Designing a nanobody against a Vgr family protein

How does a binder grip a surface where aromatic rings lie among charged side chains and exposed loop backbone? Covering a ring releases water, but covering a polar group costs hydrogen bonds that must be replaced. This site, on a type VI secretion system Vgr family protein from Pseudomonadota, poses both problems.

Target sequence, possibly a single domain: MPSQSDLRFTFQPLAGQIDFEVVSFELDEMISSPFQLKLELISFEDEVDFGQLLDKPVLFTIWRGERPLRYVHGLVSSFSQGETGFYRTRYRALVEPVLARACLRSNWRIFQQKTVPQILELMLRRQGIARFEINSMGEHQVREFCVQAGETDLDFIARLAGEEGFVYRFEHT

Starting nanobody: QLQLVESGGGLVQAGGSMRLSCAASRNISDYIMGWHRQAPGKQRELVAKINRERTKYADSVKGRFTISRDNTKNTVYLQMNSLKVEDTAVYYCAAEGIYGDGGYWGQGTQVTVSS

Modelled complex:
Amino acid sequence: MPSQSDLRFTFQPLAGQIDFEVVSFELDEMISSPFQLKLELISFEDEVDFGQLLDKPVLFTIWRGERPLRYVHGLVSSFSQGETGFYRTRYRALVEPVLARACLRSNWRIFQQKTVPQILELMLRRQGIARFEINSMGEHQVREFCVQAGETDLDFIARLAGEEGFVYRFEHT
Amino acid sequence: QLQLVESGGGLVQAGGSMRLSCAASRNISDYIMGWHRQAPGKQRELVAKINRERTKYADSVKGRFTISRDNTKNTVYLQMNSLKVEDTAVYYCAAEGIYGDGGYWGQGTQVTVSS
């Protein structure tokens, strides 16, 4: 008989056939910051091909019985193998949103005659983020020049958002 | 604190079959179960393992051996067919908790395959 009070957790790579069991997790969320989902995993499989997991989409789900309570969608940004017992191997995974990749690049760019919402849209598209909403309900000044001066793409996005009073968050369905 | 007792070993002629059993002292639903073997002068090696739905076998026994479990009887089985002299060893049942807790061995049962 399933217990109505029992929580369970699943970690499902969206490509591949590897079964993982979730030993523990830590989900760090903060407004206007990329989330981090840290996972301790166990698998029956002892030789996992990291190339099938790294930088690939994954779904983490919190369940009560058979009802999903919460989803977390992201990319596996790091994955490592830990100890191996008689029959199973422990793994660690870090799952982050696509936006987290923006911390990996620093650039020099100039934008001319654009508002901050326009610049943010261009930057999000450059990161390969296809689904986003920018809800700007006021007037935003056209900036004659806006310079990214050797900062990471993520820091630039965060700075511009902060200057205009924007916050952002991640929604999962 | 999980106790494992193997049975079913003995002498068998090459080409024959034998079934090993491993009785556990309590419920094994949360354990990964398996069999290892140790031939004289060799290191102990994995033969087969089983979790709730999946099995895995050493290459040397694929297609000849079948591992199964009956959780209602707290028992794991190893069906060994087409036995070869090279299969002669002490066979050990072992259990490991699905979340990495606990590791338990049985005392072993001798399997001898004569030509």
């Amino acid at each position: 008989m399933p217990s109505q009070s029992d929580l369970r957790f699943t970690f499902q790579p969206l490509a591949g056939q590897i079964d993982f069991e979730v030993v523990s997790f830590e989900l760090d969320e903060m407004i206007s910051s990329p989330f981090q989902l840290k996972l301790e995993l166990i698998s029956f499989e002892d030789e996992v091909d990291f190339g099938q997991l790294l930088d690939k989409p994954v779904l983490f789900t919190i369940w009560r019985g058979e009802r999903p309570l919460r989803y977390v969608h992201g990319l596996v940004s790091s994955f490592s193998q830990g100890e191996t017992g008689f029959y199973r191997t422990r793994y660690r995974a870090l799952v982050e949103p696509v936006l987290a990749r923006a911390c990996l690049r620093s650039n020099w760019r100039i934008f001319q005659q654009k508002t901050v919402p326009q610049i943010l849209e261009l930057m999000l598209r450059r990161q390969g983020i296809a689904r986003f909403e920018i809800n700007s309900m006021g007037e935003h000044q056209v900036r004659e020049f806006c310079v990214q001066a050797g900062e990471t793409d993520l820091d630039f996005i965060a700075r511009l958002a902060g200057e205009e009073g924007f916050v952002y968050r991640f929604e999962h369905t | 604190q999980l106790q494992l007792v193997e049975s079913g070993g003995g002498l068998v002629q090459a080409g024959g079959s034998m079934r090993l059993s491993c009785a556990a002292s309590r419920n094994i639903s949360d354990y990964i179960m398996g069999w290892h073997r140790q031939a004289p002068g060799k290191q102990r090696e994995l033969v087969a393992k089983i979790n709730r739905e999946r099995t895995k076998y050493a290459d040397s026994v694929k297609g000849r051996f079948t591992i199964s479990r009956d959780n209602t009887k707290n028992t794991v089985y190893l069906q060994m067919n087409s036995l070869k002299v090279e299969d002669t060893a002490v066979y050990y049942c072992a259990a490991e908790g699905i979340y990495g807790d606990g590791g338990y061995w049985g005392q072993g049962t001798q399997v001898t395959v004569s030509s």

All structures and binding effects described here are computed predictions, and none has been measured. Residues are numbered sequentially along each chain, not by an antibody scheme. Each trial alters the parent, meaning the best design so far.

Trial 1. Glu96Val changes a residue in CDR3, the third binding loop, that lies against the target loop from Gly85 to Arg88, hydrogen-bonds to its backbone and forms a salt bridge with Arg88. The change is predicted to be harmful and is dropped. The variant cannot be placed reliably on the target. Valine has no polar group, so losing those bonds is a likely cause.

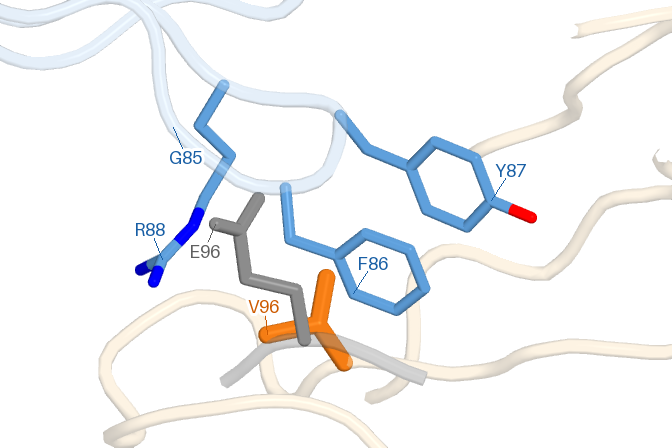
Glu96Val beside target Gly85, Phe86, Tyr87 and Arg88, with the old side chain gray, the new one orange and target residues blue. Throughout, dashed lines are the polar contacts of just the one model drawn; the discussion ignores those that don't recur across predictions.

Trial 2. Lys49Trp replaces a CDR2 lysine that rests on target Phe44 and Tyr87 and hydrogen-bonds to their backbone. It is predicted to be harmless but no better, so the parent stays. Tryptophan touches the same aromatic residues without the hydrogen bonds. Binder Ile98 gains a backbone bond to target Arg88, while neighbouring CDR2 contacts are lost, and these shifts may cancel.

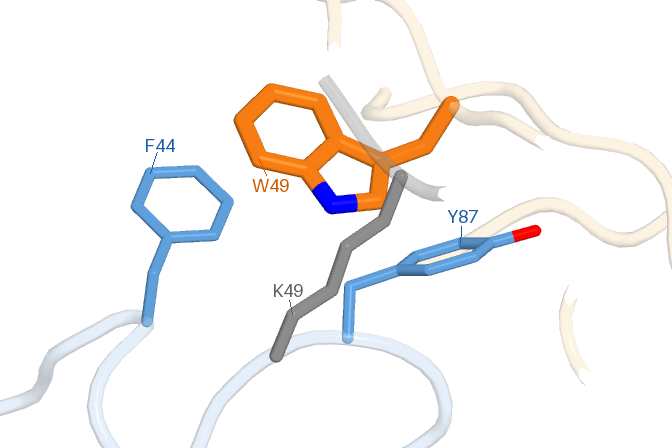
Lys49Trp with target Phe44 and Tyr87.

Trial 3. Ile32Tyr enlarges a CDR1 residue touching target Phe44, Tyr87 and Arg88. The predicted effect is neutral, and isoleucine remains. Tyrosine additionally reaches target Ile42 and hydrogen-bonds to Glu21, but binder Gly34 loses its bond to target Tyr87, and binder Lys49 its bond to Phe44. The larger ring appears to trade one set of contacts for another.

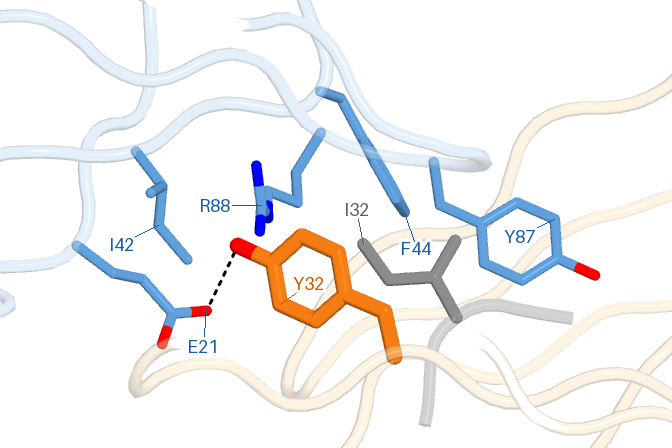
Ile32Tyr among target Glu21, Ile42, Phe44, Tyr87 and Arg88.

Trial 4. Lys49His alters the lysine that contacts target Phe44 and Tyr87 and bonds to their backbone. The prediction is a harmless change with no advantage, and it is not kept. Like tryptophan, histidine preserves the packing without the hydrogen bonds, suggesting that those bonds are dispensable when a ring fills this space.

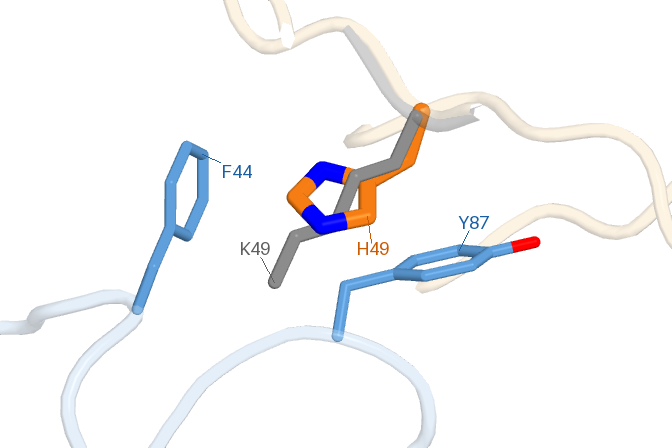
Lys49His near target Phe44 and Tyr87, with the old binder laid onto the new pose.

Trial 5. Arg52Phe replaces a CDR2 arginine that forms a salt bridge with Glu21, on a target strand. This is predicted to be helpful, and the variant becomes the parent. Phenylalanine lies against Glu21, and the backbone of binder Glu53 now bonds to that same target residue. Binder His36 gains contact with target Phe86, while binder Gly34 and Leu46 loosen from Tyr87. An exposed salt bridge often earns little in water, so packing and a backbone bond may be worth more, although the wider rearrangement could also contribute.

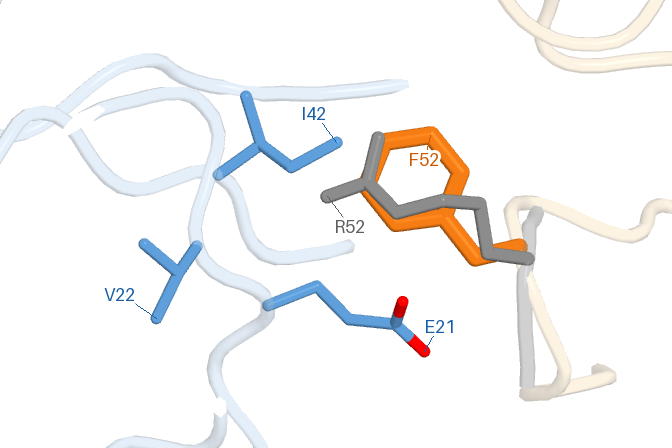
Arg52Phe near target Glu21, Val22 and Ile42, with the old binder laid onto the new pose.

Trial 6. Ala94Trp puts a large ring at the base of CDR3, where the parent's alanine only grazes target Tyr87. It is predicted to be very harmful, and alanine is retained. No dependable binding geometry emerges. A plausible inference is that there is too little room for tryptophan beside the target's aromatic loop.

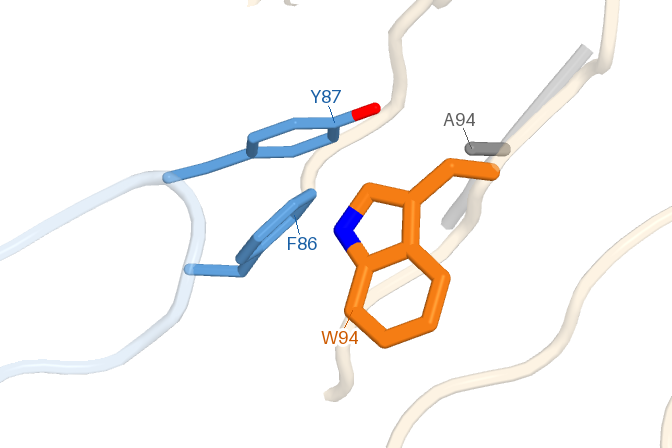
Ala94Trp with target Phe86 and Tyr87.

Trial 7. Lys49Thr + Gly97Asp changes the lysine lying against target Phe44 and Tyr87, together with a CDR3 glycine that just brushes target Arg88. The pair is predicted to be harmful and is discarded. With the complex uncertain, new contacts cannot be assigned. Threonine may cover the rings poorly, or aspartate may disturb CDR3, but the trial cannot separate these effects.

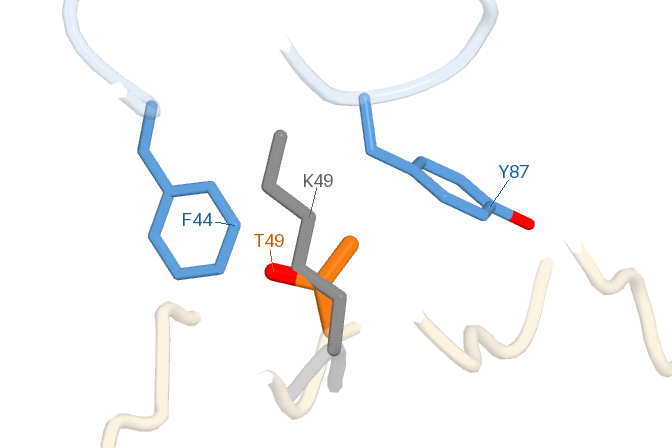
Lys49Thr with target Phe44 and Tyr87.

Trial 8. Glu96Trp replaces the glutamate that, in this parent, touches target Gly85 and Phe86 and bonds to the backbone of Phe86 and Tyr87. A strongly harmful effect is predicted, so the parent stands. The variant has no trustworthy placement. Since valine also fares badly, the position probably needs a slender hydrogen-bond acceptor more than hydrophobic surface.

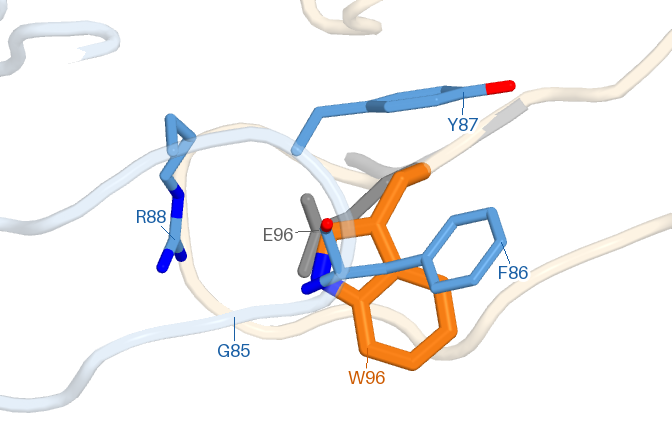
Glu96Trp beside target Gly85 to Arg88, with the variant laid onto the earlier design's pose.

Trial 9. Gly97Ala adds a methyl group to the glycine at the fringe of target Arg88. The addition is predicted to be harmful and is not carried forward. The modelled complex is too uncertain for contacts to explain this. Glycine permits backbone angles that other residues resist, and CDR3 may need that freedom.

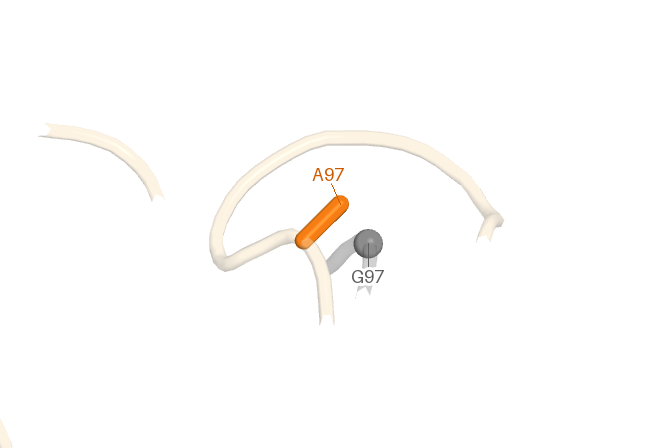
Gly97Ala, with no target residue close enough to be drawn.

Trial 10. Asn51Lys + Arg54Lys alters CDR2, where Asn51 touches target Glu21 and Phe44, and Arg54 has a salt bridge to target Asp19 and a backbone bond to Glu21. Together they are predicted to be harmless, with no gain to justify a new parent. Lys51 pairs with Glu21, Lys54 pairs with Asp19, and both touch Phe44. However, binder Phe52 and Glu53 lose contacts with Glu21, which may offset the added salt bridge.

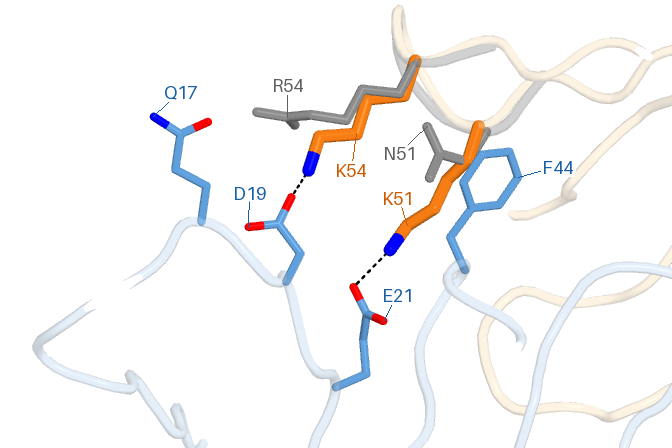
Asn51Lys + Arg54Lys near target Asp19, Glu21 and Phe44, with the old binder laid onto the new pose.

Trial 11. Phe52Leu + Lys56Val changes CDR2 residues that rest on target Glu21 and Phe44, respectively. The prediction marks the combination as harmful, and neither is kept. Each new side chain retains its predecessor's partner, and Leu52 even adds a backbone bond to Glu21. The contacts therefore do not explain the decline, and neither change can be blamed alone.

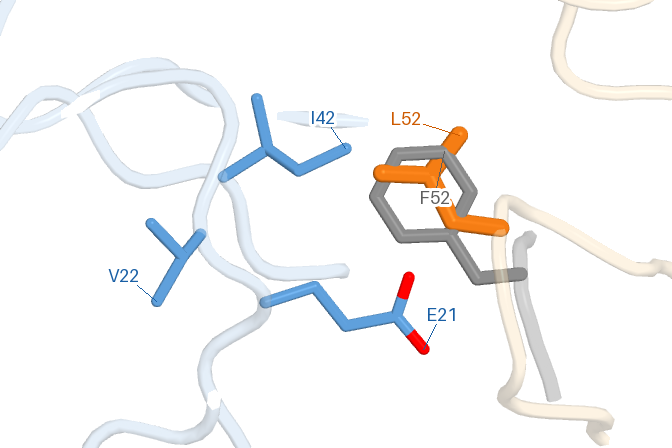
Phe52Leu with target Glu21, Val22 and Ile42.

Trial 12. Lys49Ile + Glu96Gln removes the charges from the lysine beside target Phe44 and Tyr87 and the glutamate bonded to the backbone of target Phe86 and Tyr87. This is predicted to be harmful, leaving the parent in place. Glutamine keeps the glutamate's contacts, while isoleucine keeps the packing but loses the bond to Tyr87. Binder Asp101 also approaches target Glu83. That repulsion, or weaker bonds from a neutral amide, might outweigh new CDR3 contacts with target Arg88 and Arg90, though either change could be responsible.

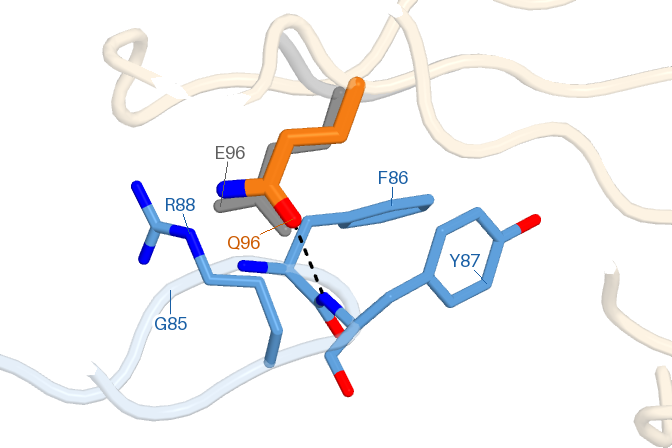
Glu96Gln with target Gly85, Phe86, Tyr87 and Arg88.

Trial 13. Arg54His replaces the arginine that touches target Asp19 and Glu21, with a salt bridge to the former and a backbone bond to the latter. Histidine is predicted to be helpful and joins the parent. It gives up the salt bridge but stays against Asp19, keeps the backbone bond and adds a side-chain hydrogen bond to Glu21. Binder Ile32 also regains target Phe44. A compact polar ring may suit this acidic patch better than a long, flexible cation.

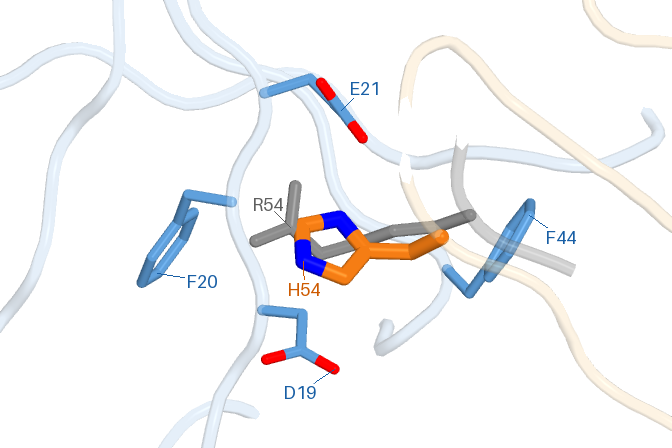
Arg54His with target Asp19, Phe20, Glu21 and Phe44.

Trial 14. Asn51Met + Glu53Tyr changes the asparagine touching target Glu21 and Phe44, and a glutamate that pairs with target Arg8 and bonds through its backbone to the like-charged Glu21. The predicted effect is helpful, and both changes enter the parent. Methionine spans target Glu21, Ile42, Ser43 and Phe44. Tyrosine lies against Arg8 and Glu21 and preserves the backbone bond, while binder Phe52 gains its own backbone bond to Glu21 and contact with Ile42. Fuller packing and relief of repulsion are both plausible reasons, and the credit belongs to the pair.

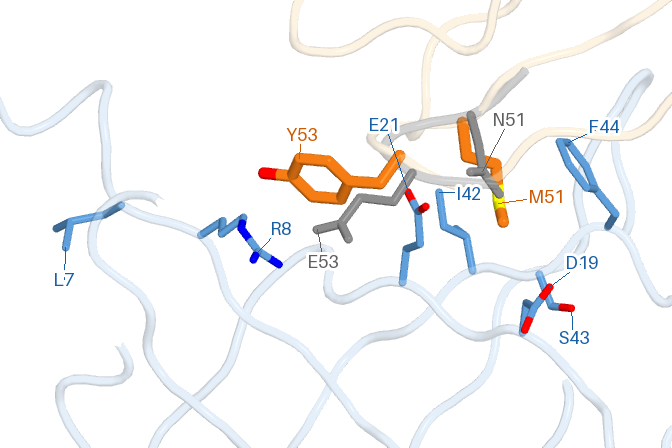
Asn51Met + Glu53Tyr with target Arg8, Glu21, Ile42, Ser43 and Phe44.

Trial 15. Tyr53Thr shrinks the residue that covers target Arg8 and Glu21 and bonds to Glu21 through its backbone. It is predicted to be harmful, so tyrosine stays. Threonine scarcely reaches Glu21, and binder Phe52 loses its backbone bond and its contact with target Ile42. Because threonine is also uncharged, tyrosine seems to offer more than the absence of repulsion, perhaps holding CDR2 against the target.

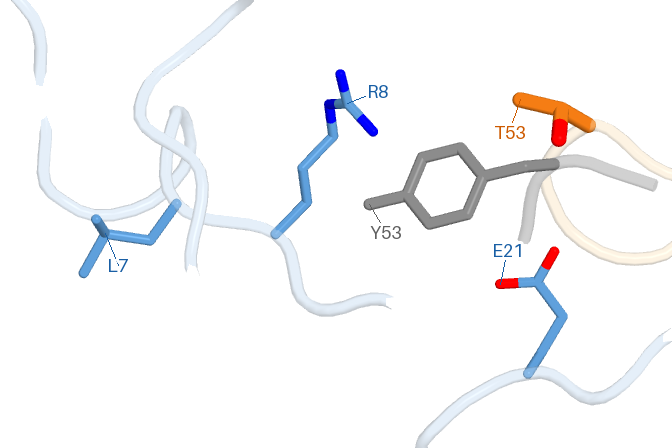
Tyr53Thr with target Leu7, Arg8 and Glu21.

Trial 16. Gly34Asp + Tyr99Pro changes a CDR1 glycine in faint contact with target Tyr87 and a CDR3 tyrosine resting on target Val23. The combination is predicted to be severely harmful and is set aside. No credible arrangement of the complex is available to inspect. Aspartate could crowd a charge against Tyr87, and proline could bend CDR3 while removing a ring, but neither idea is tested separately.

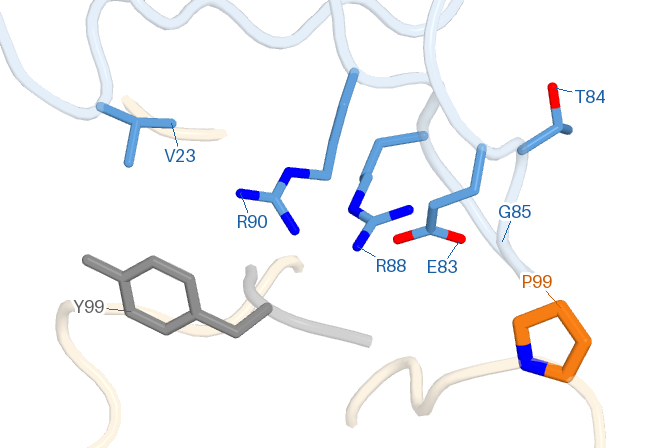
Tyr99Pro near target Val23, Glu83, Arg88 and Arg90, with the variant laid onto the earlier design's pose.

Trial 17. Met51Ile + Ala94Tyr changes the methionine spanning target Glu21, Ile42, Ser43 and Phe44, and the alanine at the edge of target Tyr87. The predicted result is very harmful, and the parent is retained. Isoleucine keeps methionine's partners and tyrosine meets target Phe86 and Tyr87, yet binder Ile32 loses target Ile42 and binder Phe52 loses its bond to Glu21. Given the earlier result with tryptophan, bulk at position 94 is the likelier cause, though isoleucine may contribute. Added local contact need not mean a better overall fit.

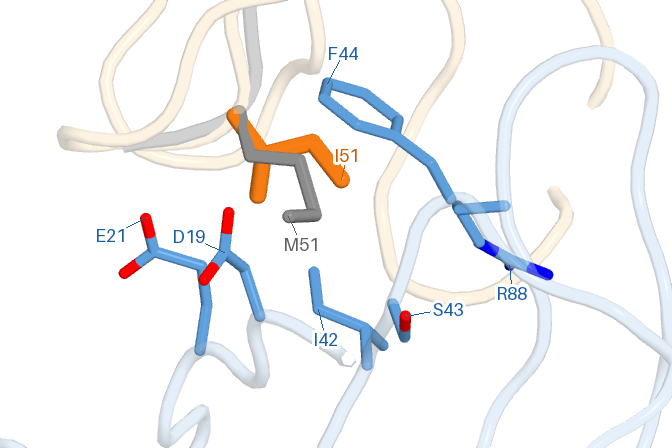
Met51Ile with target Glu21, Ile42, Ser43 and Phe44.

The best design is the one from trial 14, carrying Asn51Met + Arg52Phe + Glu53Tyr + Arg54His. It is predicted to be far better than the starting nanobody, with moderate confidence in its modelled interface.

Final nanobody: QLQLVESGGGLVQAGGSMRLSCAASRNISDYIMGWHRQAPGKQRELVAKIMFYHTKYADSVKGRFTISRDNTKNTVYLQMNSLKVEDTAVYYCAAEGIYGDGGYWGQGTQVTVSS

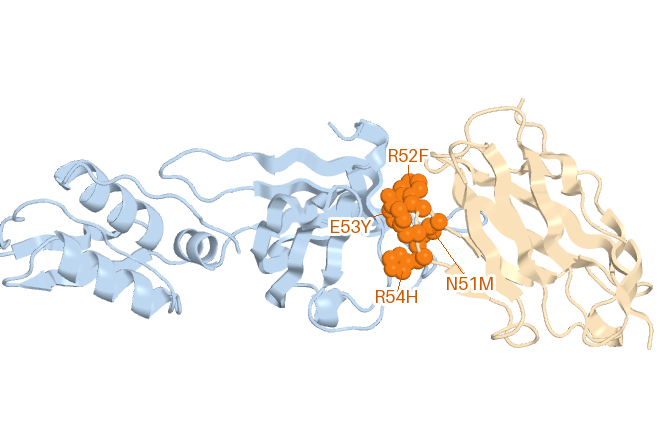
The final complex, with the target pale blue, the binder pale orange and side chains that differ from the start as orange spheres.

The predictions favor a binder that meets the region around target Glu21 with packing and hydrogen bonds from CDR2. The preferred set is a flexible hydrophobic methionine at 51, aromatic rings at 52 and 53, and a hydrogen-bonding histidine at 54, with the backbone of binder residues 52 to 54 bonding to Glu21. Although this patch is acidic, offering it lysines brings no predicted gain.

At the target's Gly85 to Arg88 loop, the predictions favor glutamate at binder position 96 to accept backbone hydrogen bonds, with small alanine at 94 and glycine at 97. Binder Ile32, His36 and Trp105 pack around this loop, while Ile98 and Tyr99 cover target Val23. Binder Lys56 touches target Phe44 and pairs with Glu45, and position 49 lies against Phe44 and Tyr87, where lysine, histidine and tryptophan fare alike in the starting design. The clearest things to avoid are bulk at 94, hydrophobic replacements at 96, a side chain at 97 and trading the ring at 53 for a small residue. Aspartate at 34 with proline at 99 is also strongly disfavored, though only the combination is tested.